Engineer: The target is the flagellar basal-body rod protein FlgG from Bacillales.

Target sequence: MNRTMMTATNTLNQLQNKIDHISNNIANVDTTAYKKTQTSFNDLLTQSFNNQPSETKEKGRLTTPGIRQGTGAKISQSQLVLSQGPLKTTDRNLDAAFTREDQFFTVSVQGENGVNTRLTRDGAFYLSPNGNDQMLLVTSAGHKVLDENGEPILIEGNIKDIKISETGLLIVDTEEYGKRNFGLGIVSVKNPQFLDRLGGNLLGMPENFNSLGVTEDDIMTALTGDSRNQAAVQQGTLESSNVDLSKEMTDLINVQRSYQFQSRAVTMADQMSGLVNGIR

Starting minibinder sequence: QSEREENMERLESLTEEMKRLVERYERVRERGDDDDDDDRDELREIKSEALDIAEELKKIIQSQ

Structure prediction before any mutation:
């Protein structure tokens, strides 16, 4: 296989990965607070370079484990674009959206290996009966919304009024117990490049973040106590996906054109091989 | 060969389908009525058609 055919094969694999990212974006254009993914230019350059192995360079070129192991497949994992999606007024008291790009709600998700804390920009909250005259605050997917202490929010009594302040306080007025406040669990993410998509509109820390030499505190800060005033929440509002469907469909056209170009390169290489080996 | 020629013809057809889909989306977006049930149904159809096109393109690339 000559160098032109190997380069074309690697490019076709990259095009397939790009189609997967575009398809995921399109599938989630209506998903509340979905953050799109795309392939970065650096990932493509790293993939092309690593197809020319050199053992002498491994020691002098320290990269993240995915990049050092050198396949575009690992680096082609989604690169999150965390730009804010359009805000939509809904007038529902339990709908909330952040007005800053770096802030996330915390939720509890039941996994196979126990309960895990995840991040979301989806502020569509609901009350779910939890027995014993308690209501649990959940997302539309049923994930438990956490307070500033990392605990599920349980509300007792008959709720007369419920609202969310600009600093992310859940203010609940009950007949039996009067007005109570719950601090929603909110984090500010400083280094979003370390976050992974962990299902739907949920983000979280990758399994191997400790091997990268960083802690959760290096990546995110909880907005509690004095720092809660930094939270920027708007009630009665939901954040839409940041996917632009027109842009995604246009990108798909560009993938098709790139494929046509690479298919011609393969056809030319086959024709040259046929000339060398004789005509059938 | 003949399979490559059929794939290239299909790719041109997919490109034209996608262009019409983009134009359809832009017309819905220009109307700008988030509460219109017909517009929401149109957007859902546009999304579904775009995903079908993406799936077909991927299959053509994989057949190489």
């Amino acid at each position: 296989m000559n160098r032109t055919m190997m380069t074309a094969t690697n490019t076709l694999n990259q095009l397939q990965n790009k189609i997967d990212h575009i398809s995921n974006n399109i599938a989630n254009v209506d998903t509340t607070a979905y953050k799109k993914t795309q392939t970065s230019f650096n990932d493509l350059l790293t993939q092309s370079f690593n197809n020319q192995p050199s053992e002498t360079k491994e020691k002098g070129r320290l990269t993240t484990p995915g990049i050092r192991q050198g396949t575009g497949a690992k680096i082609s994992q989604s690169q999150l674009v965390l730009s804010q999606g359009p805000l939509k007024t809904t007038d529902r008291n339990l709908d909330a959206a952040f007005t800053r790009e770096d802030q996330f709600f915390t939720v509890s998700v039941q996994g196979e290996n126990g309960v895990n804390t995840r991040l979301t920009r989806d502020g569509a909250f609901y009350l779910s009966p939890n027995g014993n005259d308690q209501m649990l605050l959940v997302t539309s997917a049923g994930h438990k919304v956490l307070d500033e202490n990392g605990e599920p929010i349980l509300i007792e009594g008959n709720i007369k009024d419920i609202k969310i302040s600009e600093t992310g306080l859940l203010i609940v007025d009950t007949e039996e117990y009067g007005k109570r406040n719950f601090g929603l669990g909110i984090v500010s993410v400083k280094n979003p490049q370390f976050l992974d998509r962990l299902g739907g509109n949920l983000l979280g820390m990758p399994e191997n973040f400790n091997s990268l030499g960083v802690t959760e505190d290096d990546i995110m800060t909880a907005l509690t106590g004095d720092s809660r005033n930094q939270a920027a929440v708007q009630q009665g509002t939901l954040e839409s996906s940041n996917v632009d469907l027109s842009k995604e469909m246009t990108d798909l056209i560009n993938v098709q054109r790139s494929y046509q170009f690479q298919s011609r390169a393969v056809t030319m290489a086959d024709q040259m091989s046929g000339l060398v080996n004789g005509i059938r | 060969q003949s399979e490559r020629e059929e794939n290239m013809e299909r790719l041109e057809s997919l490109t034209e389908e996608m262009k019409r889909l983009v134009e359809r989306y832009e017309r819905v977006r220009e109307r700008g009525d988030d509460d219109d049930d017909d517009d929401r149904d149109e957007l859902r159809e546009i999304k579904s058609e775009a995903l079908d096109i993406a799936e077909e393109l991927k299959k053509i690339i994989q057949s190489q």

Analyst: All structures and outcomes here are computed predictions, and none has been checked by experiment.

Engineer: The first candidate has L11K and T15D. Binder L11 rests against target Q256 and Y259, and T15 hydrogen-bonds to Q256. Is this predicted to be the better binder?

Analyst: No, predicted worse. K11 keeps those neighbors and adds target Q260, while D15 trades its hydrogen bond for a salt bridge with R257. Binder L57 loses target L252. The salt bridge may not repay the cost of partly burying charges.

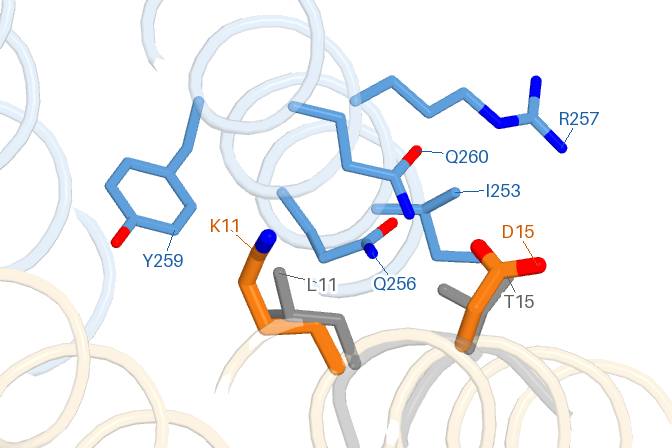
L11K and T15D near target Q256, R257 and Y259, with old side chains gray, new ones orange and target residues blue. In every panel, a dashed line is a polar contact in that particular model; the description keeps to bonds found in a majority of the models.

Engineer: Binder R4 hydrogen-bonds to target T267 and pairs with D270, while binder L51 lies against target S23, I26 and A27. True or false: R4E with L51R strengthens binding.

Analyst: False; predicted binding gets much weaker. E4 only grazes T267, R51 loses S23, and binder K47 loses its hydrogen bond to the A27 backbone. Acid near D270 and charge on a nonpolar patch could both hurt.

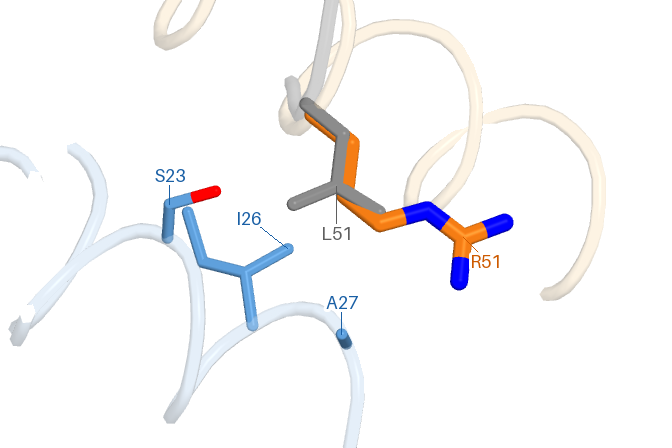
L51R beside target S23, I26 and A27.

Engineer: What happens with Y25F, K58S and I61V? Binder Y25 touches target L245, S246 and M249; K58 touches I19 and forms a salt bridge with D20; I61 meets Q16 and Y259.

Analyst: Binding likely drops sharply. F25 keeps the same partners, S58 hydrogen-bonds to target Q16 instead, and V61 touches I19 and Y259. The lost salt bridge is a plausible cause, though no substitution is isolated.

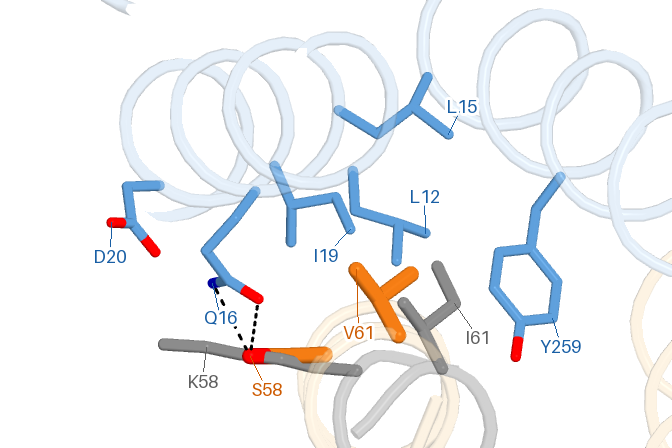
I61V and K58S near target Q16, I19, D20 and Y259.

Engineer: Suppose we introduce R4G and K47W. Binder R4 holds target T267 and D270, while K47 lies along I26, A27 and V29 and hydrogen-bonds to the A27 backbone. How does binding respond?

Analyst: Predicted binding decreases greatly. G4 has no lasting contact. W47 bonds to the target I26 backbone and reaches D30 but leaves A27, and binder L51 loses S23. The bulky ring may unsettle this patch, and glycine may loosen the first helix.

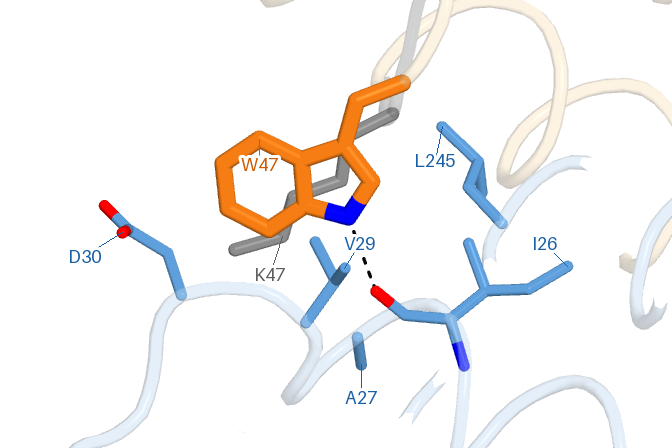
K47W beside target I26, A27, V29 and D30.

Engineer: Binder E12 hydrogen-bonds to target Q260, and Q64 touches and hydrogen-bonds to Y259. Is a candidate with E12V and Q64S predicted to bind better?

Analyst: No, predicted comparable, so the starting sequence remains the best design so far. V12 only brushes target Q256 and Q260, while S64 keeps both interactions with Y259. The bond from E12 appears dispensable, perhaps because water can replace it.

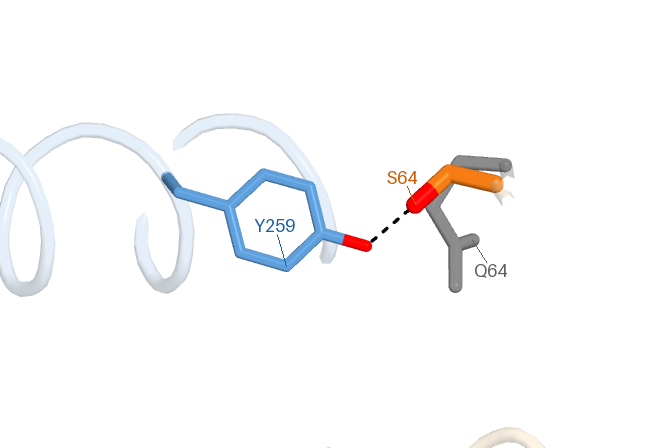
Q64S beside target Y259.

Engineer: Binder M8 contacts target Q260, L11 contacts Q256 and Y259, and V22 contacts M249. True or false: M8S, L11F and V22Y together strengthen binding.

Analyst: False; modelled binding gets far weaker. S8 loses steady contact, F11 adds target Q260, and Y22 stays on M249, which binder A50 no longer touches. The rings may crowd the interface while serine leaves a gap.

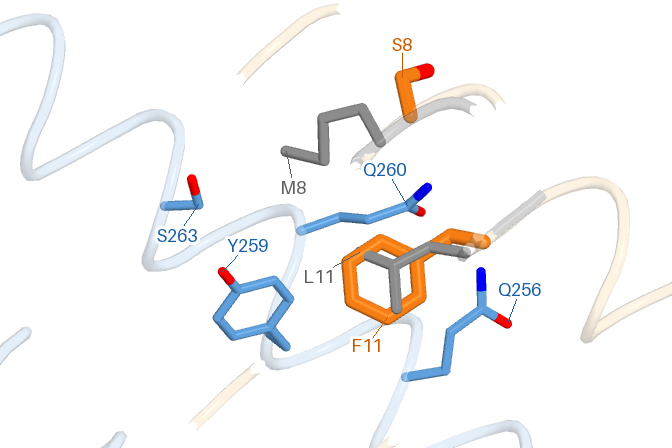
L11F and M8S near target Q256, Y259 and Q260.

Engineer: What happens with R4I and L43F? Binder R4 has its bonds to target T267 and D270, and L43 has no consistent target contact.

Analyst: Binding likely goes up, making this the best design so far, and both substitutions carry forward. I4 only skims target S263 and T267, while F43 settles against V29 and D30. Covering that loop may explain the gain, though the effects aren't separated. The D270 salt bridge seems unnecessary, so its loss alone probably doesn't explain the R4E and R4G candidates.

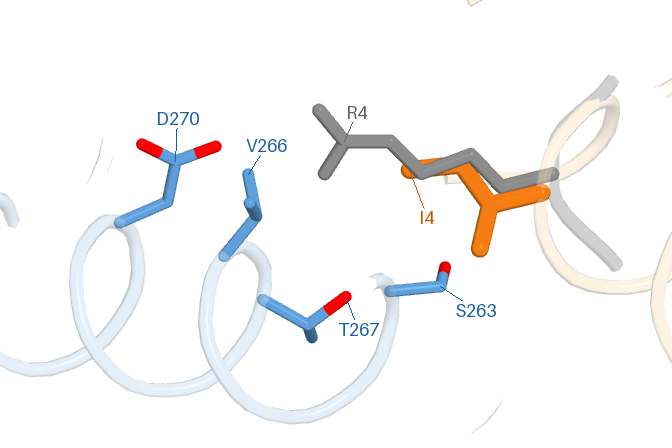
R4I near target S263, T267 and D270.

Engineer: Say we add M18F and Y25I. Binder M18 sits against target L252 and I253, and Y25 against L245, S246 and M249. What does binding do?

Analyst: It is predicted to fall steeply. F18 spreads onto target M249 and Q256, but I25 and binder I46 both lose M249, and F43 loses D30. A rigid ring at 18 may displace neighboring packing, while isoleucine lacks tyrosine's reach.

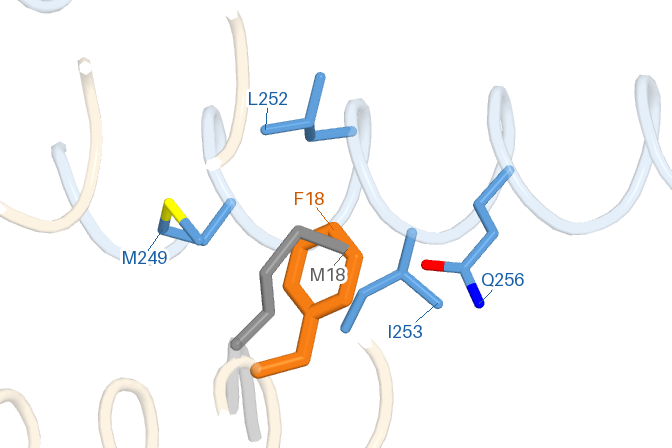
M18F among target M249, L252, I253 and Q256.

Engineer: Binder V22 touches target M249, E26 hydrogen-bonds to S246, and I61 touches Q16 and Y259. Is a candidate with V22L, E26W and I61L predicted to bind better?

Analyst: No, predicted worse. L22 adds target S246, and L61 adds L15 and I19. W26 leans on S246 without the hydrogen bond, and binder F43 loses D30. Those losses may outweigh the extra packing.

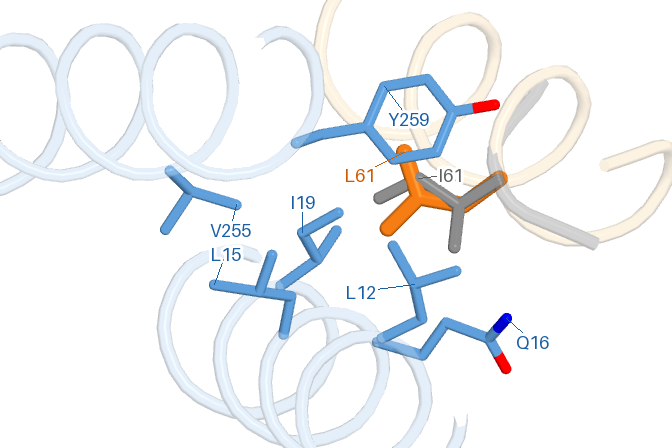
I61L near target L15, Q16, I19 and Y259.

Engineer: Binder I46 meets target M249. K47 lies along I26, A27 and V29, bonds to the A27 backbone and now also pairs with D30. True or false: I46H with K47N strengthens binding.

Analyst: False; predicted binding gets much weaker. No reliable binding arrangement emerges, so new contacts can't be assigned. Asparagine is probably too short to do lysine's work, and histidine may be too polar beside M249.

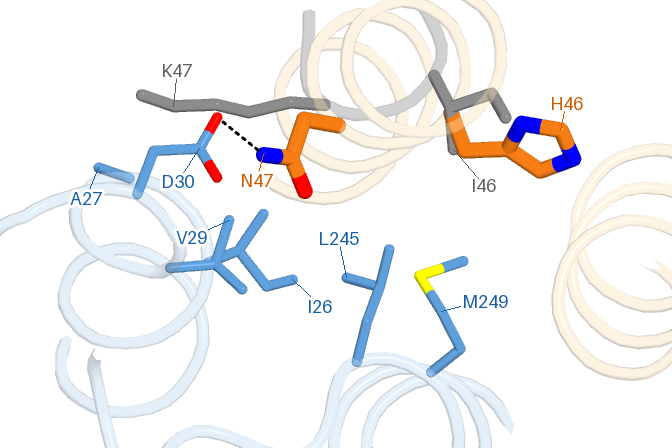
K47N and I46H near target A27, V29, D30 and M249.

Engineer: What happens with L57P and I60N? Binder L57 nestles among target I19, L252, V255 and Q256, and I60 rests on Y259.

Analyst: Binding likely goes down a long way. The binder shifts, P57 retains only target Q256, and N60 hardly reaches Y259. Proline probably distorts the second helix as well as vacating a hydrophobic site.

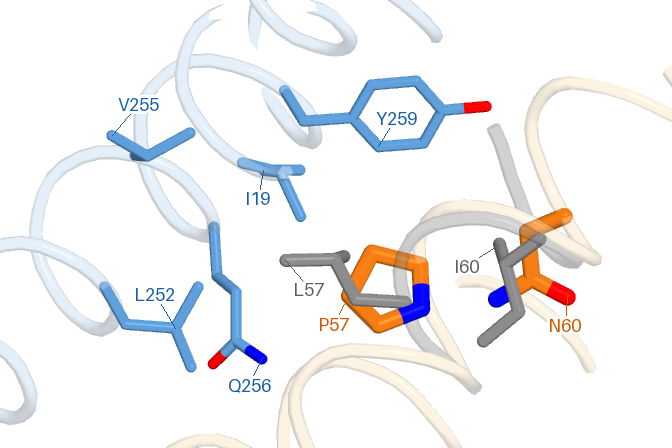
L57P and I60N near target I19, L252, V255, Q256 and Y259.

Engineer: Suppose we introduce M18F and K19Y. Binder M18 contacts target L252 and I253, and K19 sits near the similarly charged R257. What happens to binding?

Analyst: Predicted binding decreases greatly, and the binder's placement is too uncertain to read contacts. Any relief from repulsion is apparently outweighed. Both M18F candidates fare badly, suggesting the ring fits poorly, though each has another substitution.

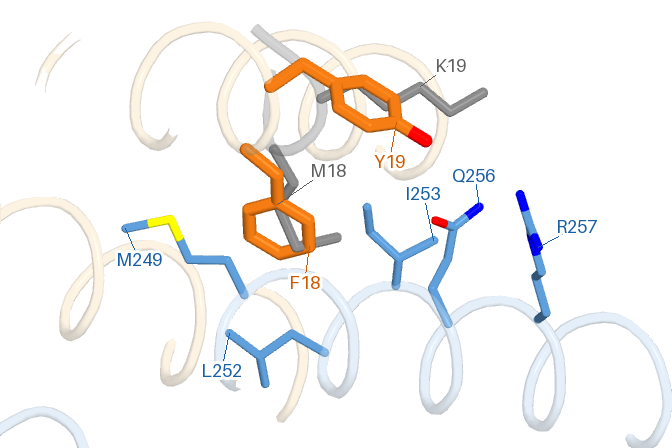
M18F and K19Y near target L252, I253 and R257.

Engineer: Binder M18 touches target L252 and I253, V22 touches M249, and L57 touches I19, L252, V255 and Q256. Is a candidate with M18L, V22I and L57M predicted to bind better?

Analyst: Yes, predicted better, so all three carry forward in the best design so far. L18 adds target M249, I22 stays on it, and M57 keeps only L252 and Q256. Binder T15 gains I253, while Y25 loses M249 and I60 eases off Y259. Modest aliphatic changes may improve the fit, but the contacts don't show which matters.

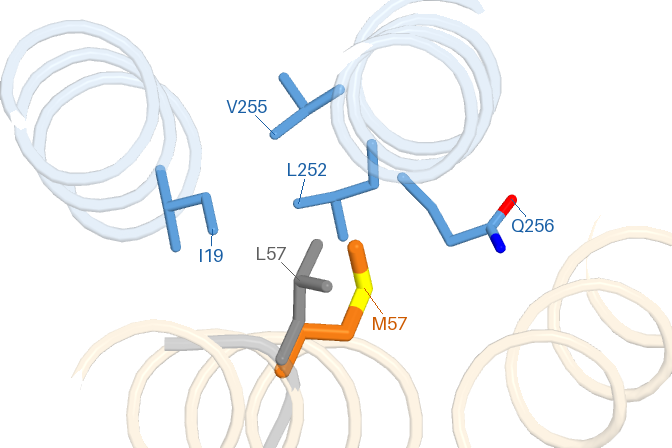
L57M near target I19, L252, V255 and Q256.

Engineer: Binder L18 covers target M249, L252 and I253, I60 just brushes Y259, and I61 meets Q16 and Y259. True or false: L18I, I60V and I61L together strengthen binding.

Analyst: False; predicted binding is essentially unchanged, and they aren't kept. I18 has the same partners, V60 has no stable contact, and L61 adds target L15. Binder E12 and T15 lose their hydrogen bonds. Similar aliphatic residues seem tolerated here, so I61L alone is unlikely to explain the earlier decline.

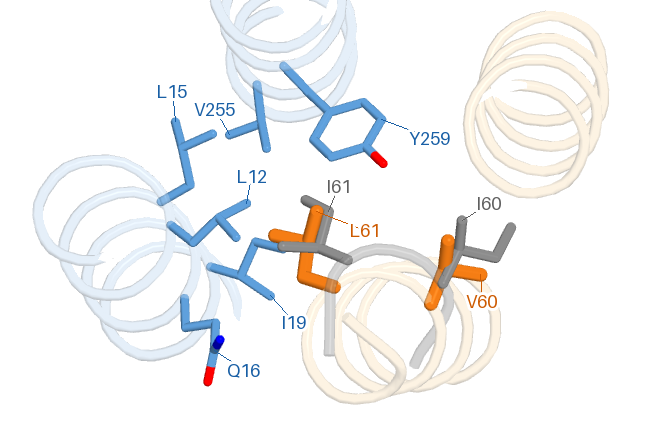
I61L and I60V near target L15, Q16 and Y259.

Engineer: What happens with E12R, A50K and L51A? Binder E12 hydrogen-bonds to target Q260, A50 fits against I26 and M249, and L51 covers S23, I26 and A27.

Analyst: Binding likely plummets, with no dependable model of the complex. Lysine probably forces bulk and charge into a tight nonpolar spot, while alanine removes leucine's packing. Position 12 tolerates valine, though arginine could behave differently.

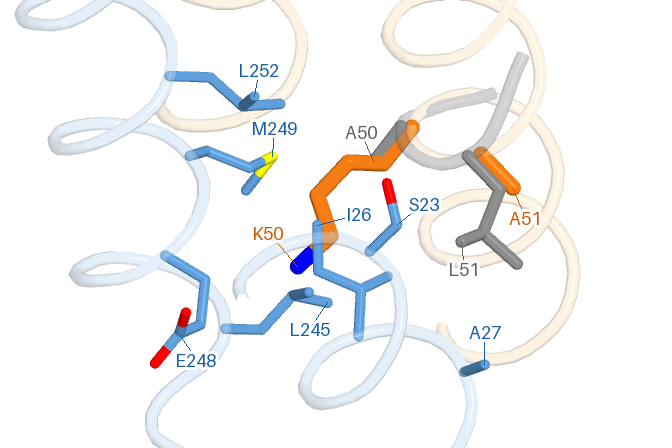
A50K and L51A, laid onto the earlier design's pose, near target S23, I26, A27 and M249.

Engineer: Which design is best overall?

Analyst: The one carrying R4I, M18L, V22I, L43F and L57M. It is predicted to bind far better than the start, with a confidently modelled interface.

Final sequence: QSEIEENMERLESLTEELKRLIERYERVRERGDDDDDDDRDEFREIKSEALDIAEEMKKIIQSQ

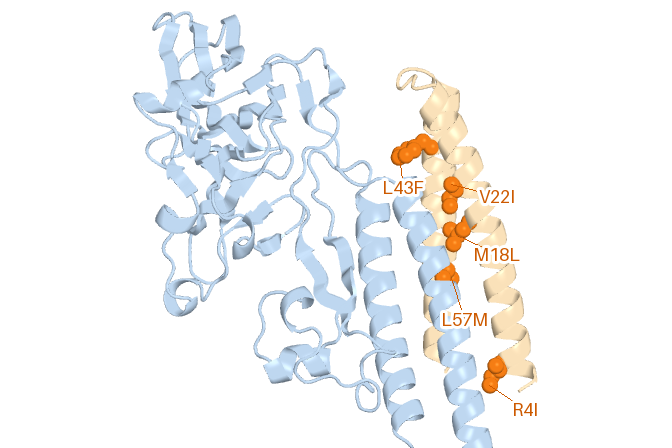
The final complex, with the target pale blue, the binder pale orange and side chains that differ from the start as orange spheres.

Engineer: What does this target want from a binder?

Analyst: The predictions favor aliphatic side chains at binder 18, 22 and 57 against target M249, L252 and I253, and at 11 and 61 beside Y259. They favor small A50 and nonpolar L51 against target I26, with F43 and the long, positive K47 at the V29 and D30 loop.

Around that core, the best design retains binder Y25 and E26 at target S246, R29 paired with D244, and K58 paired with D20. Binder 12, 60 and 64 look more forgiving, and 4 needs no salt bridge.

The predictions disfavor rings at binder 11, 18, 22 and 47, new charges at 11, 15, 50 and 51, and proline within the helix. Since every candidate combines substitutions, these preferences for individual positions remain inferences.